Scientist: The target is ferrous iron transport protein A from Methanotrichaceae: MKEEYNGIMSRSRRLDELRAGQRGRIKSVSPCGSLGQRLMAMGLVEGEELEMIRLAPSGDPIEVLLRGCRLALRRSEARMVNLEAEGE

The starting antibody Fv is: VH: EVQLVESGGGLVQPGGSLRLSCAASGFTVSSYEMHWVRQAPGKGLEWVASIDPSFGFISYADSVKGRFTISADTSKNTAYLQMNSLRAEDTAVYYCARALYLDYGIEVTYVMDYWGQGTLVTVSS VL: DIQMTQSPSSLSASVGDRVTITCRASQSISEYNLAWYQQKPGKAPKLLIYSASTLQSGVPSRFSGSRSGTDFTLTISSLQPEDFATYYCQQGVSSLPYTFGQGTKVELK

Here is the predicted structure of the unmutated complex.
Amino acid sequence: MKEEYNGIMSRSRRLDELRAGQRGRIKSVSPCGSLGQRLMAMGLVEGEELEMIRLAPSGDPIEVLLRGCRLALRRSEARMVNLEAEGE
Amino acid sequence: EVQLVESGGGLVQPGGSLRLSCAASGFTVSSYEMHWVRQAPGKGLEWVASIDPSFGFISYADSVKGRFTISADTSKNTAYLQMNSLRAEDTAVYYCARALYLDYGIEVTYVMDYWGQGTLVTVSS
Amino acid sequence: DIQMTQSPSSLSASVGDRVTITCRASQSISEYNLAWYQQKPGKAPKLLIYSASTLQSGVPSRFSGSRSGTDFTLTISSLQPEDFATYYCQQGVSSLPYTFGQGTKVELK
């Protein structure tokens, strides 16, 4: 199923919008200084699949599974990670 | 010297409640992720719940969600596991463990470097 | 979810033997996320190895860990009487059931 149904169909998601256990495939990562470069070097690149492990109540940190690694991100960093629409 | 001492186990009927305590010494509970891991008689280790008081993480195994509540009291340096609606399959030795946080840059991991002696919970009629 | 499967489930060995225990992950995990624990009857588990190959302080050098693909191996180079125990691997990337392998019991032959 794709987006655009009933005007509510923004199918793009950010990483910080996943709930625990949900998966997403990376569509893009907004480049931003040395942190953006480091995230991309760790494998946060288009086409990779990740799973939300847990999100702190304050929104920081966020822990995700990517390529067998547990990664810890700030919410501001996770917002830079755009995911393909659910079901793509 | 790091020590973890569990207490509060015992015999309880199905549907009953117990509260387990994990008294910590040699470190501050608020600085570590604390875990409960259980082991049914003759069986392997099963993770139950965790709390990180600093980050506010709280997680539960699916088998205990909605029935068990993990908490910490930093003034008493103690972690707790409130167990409600107990079932026979909850019968186990319950271990408290401290998780060592290892930060390799953005990649992180946790390992349980110190464990308590365990406290036995028996749920039977 | 990432499941950890240990083999063998049990083994019999003599003092002085080289013992090898394998833990297979259901998908690739980084070596940083693999730990090994030893448990003797009636006692709590004790951390032996973390990050797949790093010995915890106070653990004898006869213990070692390694990785090959999705297989992680615990080796005891020369088994001692105090090493008869059950060994568990643990992955650190999931907080759900199957965080630990099912265990490998090492018994005196």

Where do they meet?

Colleague: The structures and binding outcomes here are computed, not measured. Numbering is sequential along each chain. The site centres on target strands carrying Arg54, Glu63 and Cys69 through Leu73, flanked by loops and helices. The VH CDR-H3 backbone pairs with target Arg70 and Ala72, CDR-H2 covers target Pro61, and VL lies around target Gly68.

Scientist: Give me a call on VL G92R: keep, cut, or indifferent?

Colleague: Cut; predicted binding worsens. VL Gly92, in CDR-L3, hydrogen-bonds through its backbone to target Arg70. The candidate has no reliable pose, possibly because the two arginines repel.

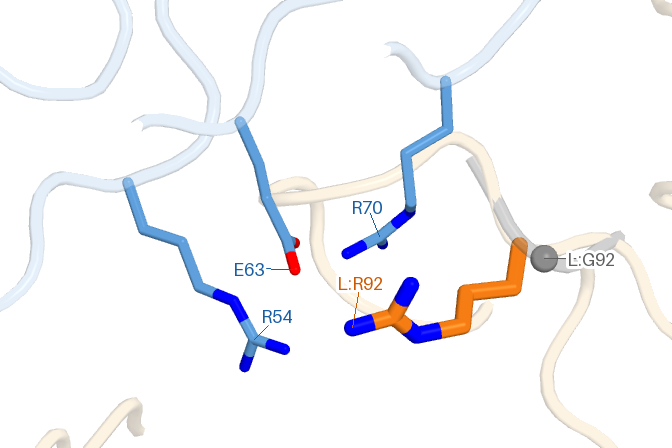
VL G92R on the starting pose, with the old side chain gray, the new orange, and target Arg54, Glu63 and Arg70 blue. Only one of the repeated predictions is pictured each time, with dashes for its possible hydrogen bonds; the description keeps to bonds found in a majority of the models.

Scientist: Does VH Y101R gain or lose affinity?

Colleague: It gains a great deal of predicted affinity and becomes the parent for further substitutions. Both residues at this CDR-H3 position only graze target Glu63 and Ala72. Arginine may complement the glutamate's charge, but the contacts don't explain so large a gain.

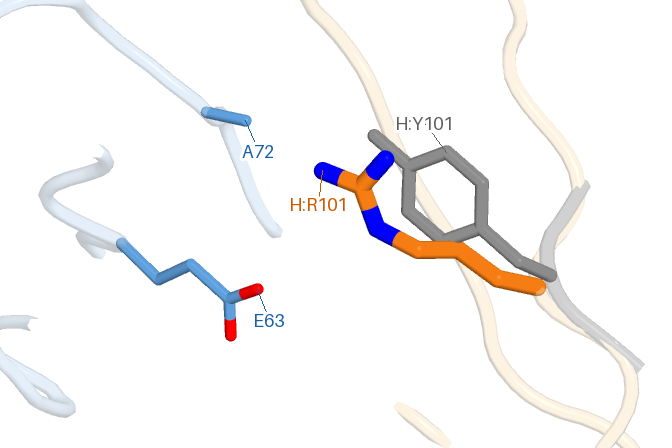
VH Y101R with target Glu63 and Ala72.

Scientist: Relative to that parent, does VH F55E/VH R101L/VL S28D lose or gain?

Colleague: It loses heavily in the predictions, with no dependable pose. In the parent, VH Phe55 rests on target Pro61, VH Arg101 lies near target Glu63, and VL Ser28 brushes target Arg67 and Gly68. Losing the ring or the positive charge could hurt, but no single substitution can be blamed.

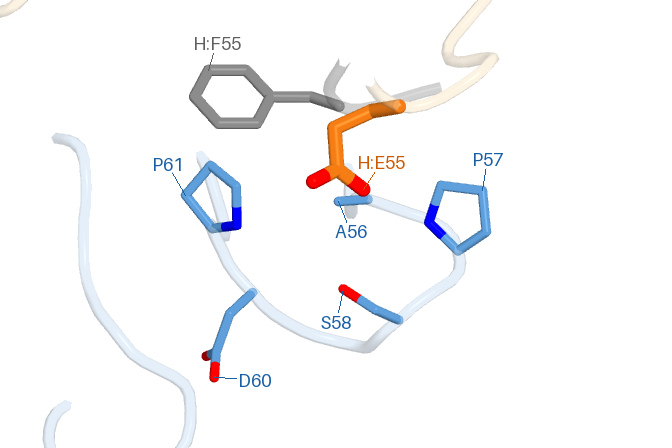
VH F55E on the parent's pose, with target Pro57, Asp60 and Pro61.

Scientist: Does VH F57Y leave binding better or worse?

Colleague: Far worse, as modelled. VH Phe57, in CDR-H2, nestles against target Arg54, Leu55, Ala56, Pro61 and Glu63. Tyrosine gives no convincing placement, suggesting that its hydroxyl is crowded or costly to bury.

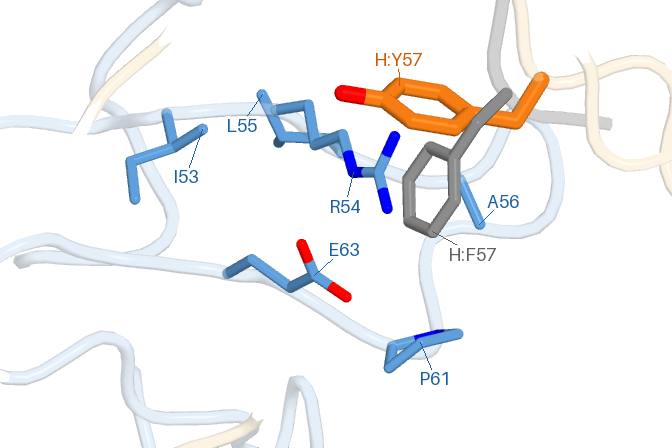
VH F57Y on the parent's pose, with target Arg54, Pro61 and Glu63.

Scientist: Would swapping the parent for VH Y110Q improve our hit?

Colleague: No, a large predicted setback. VH Tyr110, in CDR-H3, hydrogen-bonds to target Arg54 and Glu63 while lying against Glu63 and Arg70. The candidate's pose is uncertain. Glutamine can hydrogen-bond too, but probably lacks the ring's reach and packing surface.

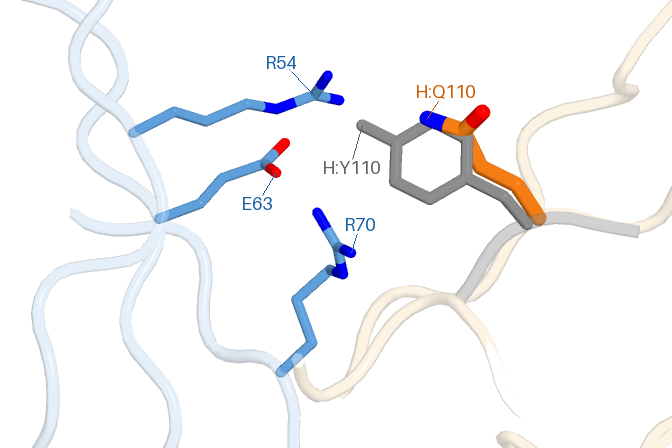
VH Y110Q on the parent's pose, with target Arg54, Glu63 and Arg70.

Scientist: Your call on VH I106Y: keep, cut, or indifferent?

Colleague: Keep; computed binding improves, making this the parent. In CDR-H3, isoleucine touches target Met42 and Leu71. Tyrosine retains the backbone hydrogen bond to target Ala72, packs against Leu39, Met42, Leu73 and Glu77, and hydrogen-bonds to Glu77. A ring tipped with a hydroxyl seems to suit this greasy patch with its acidic rim.

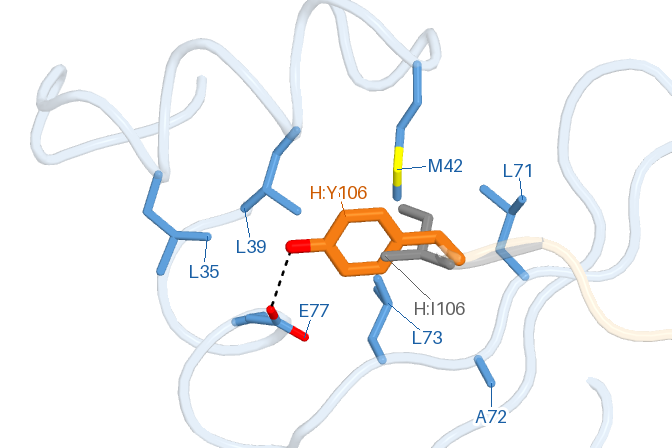
VH I106Y with target Leu39, Met42, Leu73 and Glu77.

Scientist: Does VH E107Q gain or lose affinity?

Colleague: Neither; predicted affinity is about unchanged, and the parent stays. Glutamine keeps the contact with target Cys69 and adds Leu71. The charge at this CDR-H3 position appears dispensable.

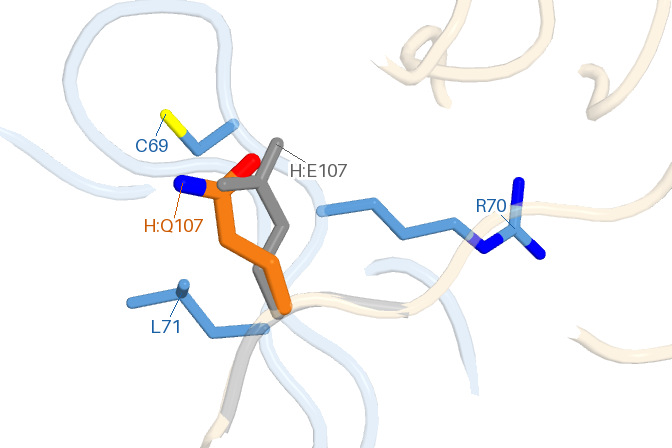
VH E107Q with target Cys69, Arg70 and Leu71.

Scientist: Does VL G92L lose or gain against the parent?

Colleague: Neither is predicted, so glycine stays. Leucine makes the same backbone hydrogen bond to target Arg70. Since some bulk is tolerated, arginine's trouble here may be its charge or length.

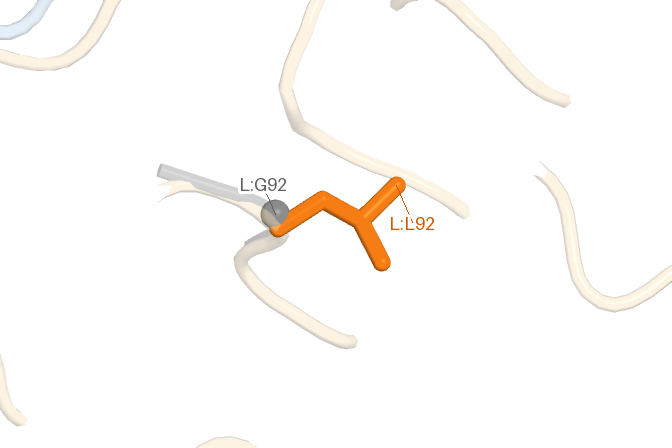
Close-up of VL G92L.

Scientist: On the current parent, is VH F57Y better or worse?

Colleague: Again far worse in the predictions. Phenylalanine still covers target Arg54 through Ala56, Pro61 and Glu63, while tyrosine yields no trustworthy pose. The improvement at VH Tyr106 apparently cannot compensate.

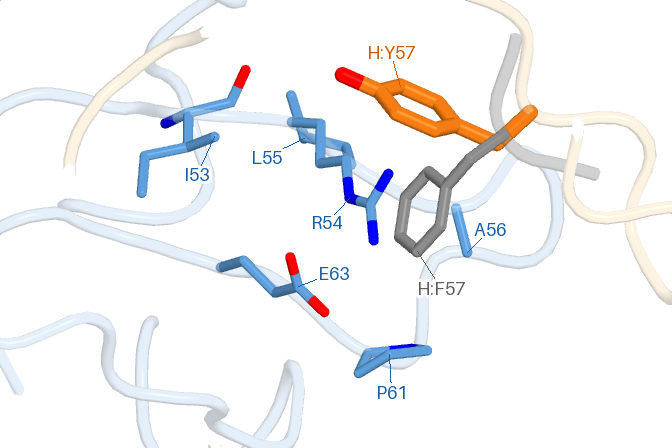
VH F57Y on the parent's pose, with target Leu55, Ala56 and Pro61.

Scientist: Would switching to VH Y106D/VL S95N/VL Y98L improve our hit?

Colleague: No, a major computed setback, and the pose changes. VH Asp106 trades tyrosine's contacts for a backbone hydrogen bond with target Arg79. VL Ser95 and VL Tyr98 skim target Ile53 and Arg70; their replacements instead meet target Glu17 and graze Arg19. Aspartate plausibly suits the hydrophobic patch poorly, but its effect isn't isolated.

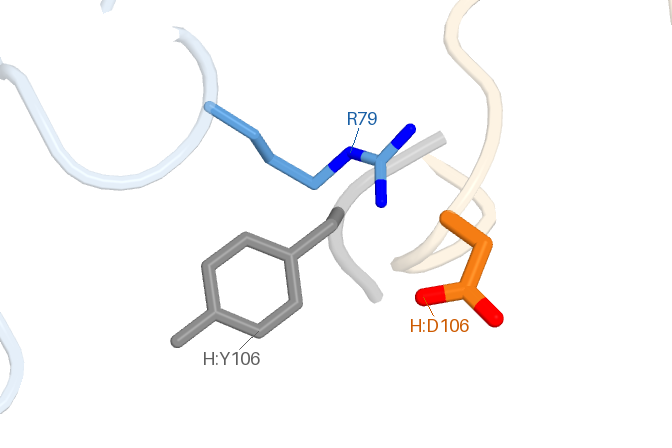
VH Y106D with target Arg79, the parent overlaid on the candidate's pose.

Scientist: Keep, cut, or indifferent on VH S50D/VH E107Q/VL G92L?

Colleague: Keep; predicted binding improves, and all three enter the parent. VH Ser50, in CDR-H2, has no lasting target contact, whereas aspartate forms a salt bridge with target Arg54. VH Gln107 again adds target Leu71, and VL Leu92 keeps its backbone bond.

Elsewhere, VL Val93 gains contact with target Cys69, VL Leu96 with target Ile53, and VL Tyr98 hydrogen-bonds to target Arg70, while VH Tyr110 loses its packing against target Glu63. The latter two substitutions are neutral individually, which points toward the salt bridge, though the gain may need the combination.

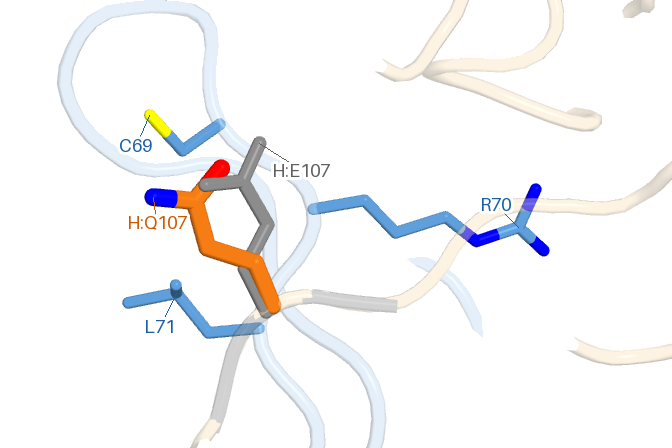
VH E107Q with target Cys69, Arg70 and Leu71.

Scientist: Does VL E31S gain or lose affinity?

Colleague: Neither; modelled affinity holds level, and the parent stands. Neither residue at this CDR-L1 position consistently touches the target.

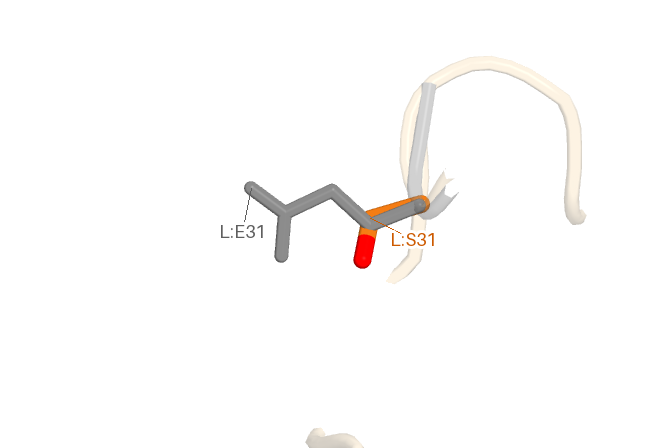
Close-up of VL E31S.

Scientist: Is VH R101N a loss or a gain relative to the parent?

Colleague: A large predicted loss. In this parent, VH Arg101 forms a salt bridge with target Glu63, despite the like charge of target Arg54 nearby. Shorter, neutral asparagine presumably cannot replace that pairing, and no clear pose emerges.

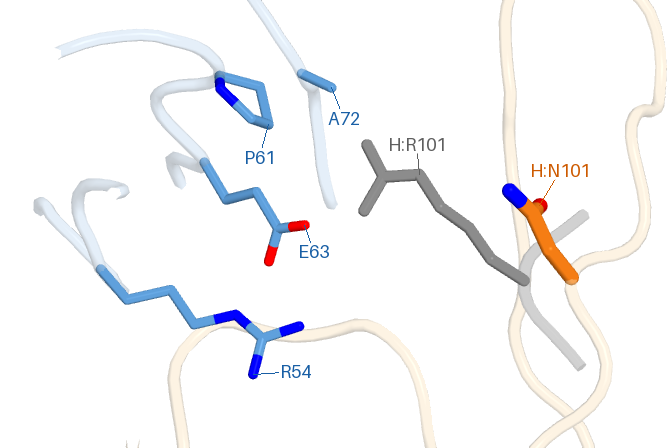
VH R101N on the parent's pose, with target Arg54 and Glu63.

Scientist: Does VH F57D bind better or worse?

Colleague: Far worse, by prediction, with no settled pose. Aspartate removes the ring spanning target Arg54 through Ala56 and Pro61, and would put negative charge near target Glu63. Taken with tyrosine, this suggests a closely fitted nonpolar position.

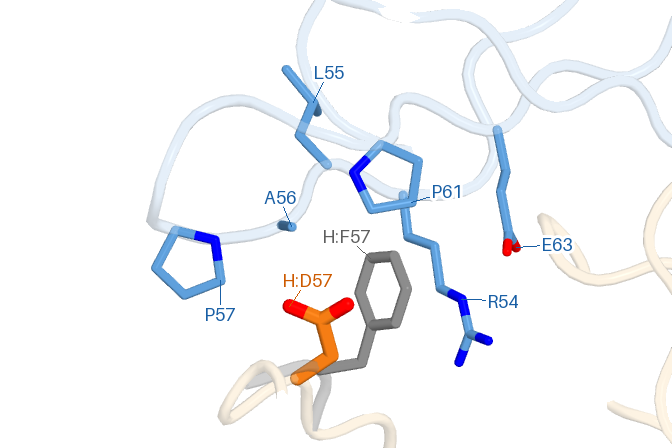
VH F57D on the parent's pose, with target Arg54, Pro61 and Glu63.

Scientist: Would adopting VH D52S improve our hit?

Colleague: No, it's a lateral change in predicted binding, so the parent remains. Neither aspartate nor serine at this CDR-H2 position steadily engages the target.

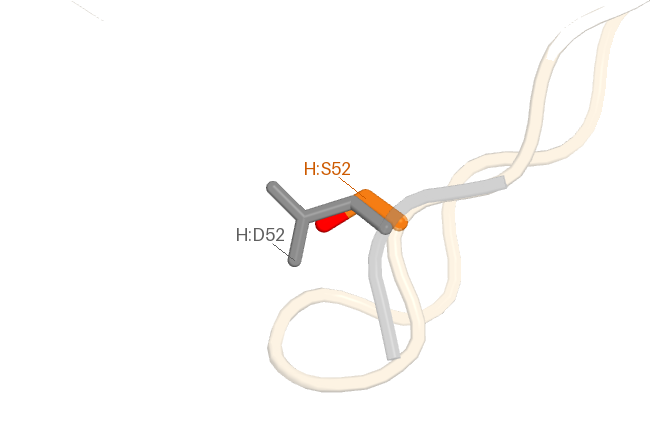
Close-up of VH D52S.

Scientist: Which design comes out best overall?

Colleague: The one carrying VH S50D/Y101R/I106Y/E107Q and VL G92L. It has a confidently modelled interface and is predicted to bind far better than the start: VH: EVQLVESGGGLVQPGGSLRLSCAASGFTVSSYEMHWVRQAPGKGLEWVADIDPSFGFISYADSVKGRFTISADTSKNTAYLQMNSLRAEDTAVYYCARALRLDYGYQVTYVMDYWGQGTLVTVSS VL: DIQMTQSPSSLSASVGDRVTITCRASQSISEYNLAWYQQKPGKAPKLLIYSASTLQSGVPSRFSGSRSGTDFTLTISSLQPEDFATYYCQQLVSSLPYTFGQGTKVELK

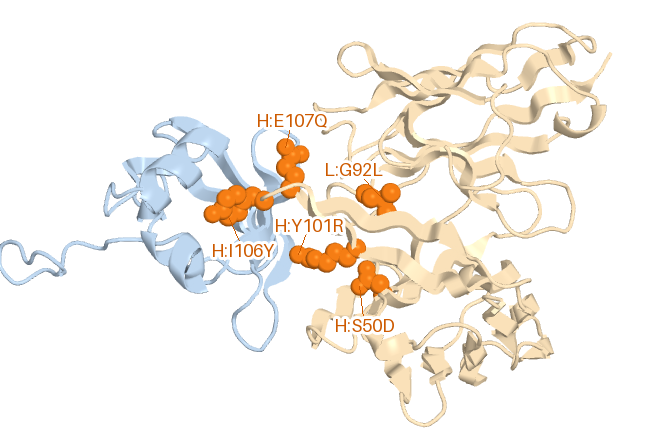
The final complex, with the target pale blue, the binder pale orange, and side chains that differ from the start as orange spheres.

Scientist: What does this target want from a binder?

Colleague: The predictions favor complementary charges around target Arg54 and Glu63: VH Glu33 and VH Asp50 pair with the former, VH Arg101 with the latter, and VH Tyr110 hydrogen-bonds to both. They favor a plain aromatic ring at VH 57, with VH Phe55 alongside on target Pro61, and tyrosine at VH 106 to span the hydrophobic patch and reach target Glu77. Backbone hydrogen bonds to target Gly68, Arg70 and Ala72 persist from the start.

They disfavor a hydroxyl or acid at VH 57, neutral replacements for VH Arg101, glutamine at VH 110, arginine at VL 92 and, less certainly, acids at VH 55 or VH 106.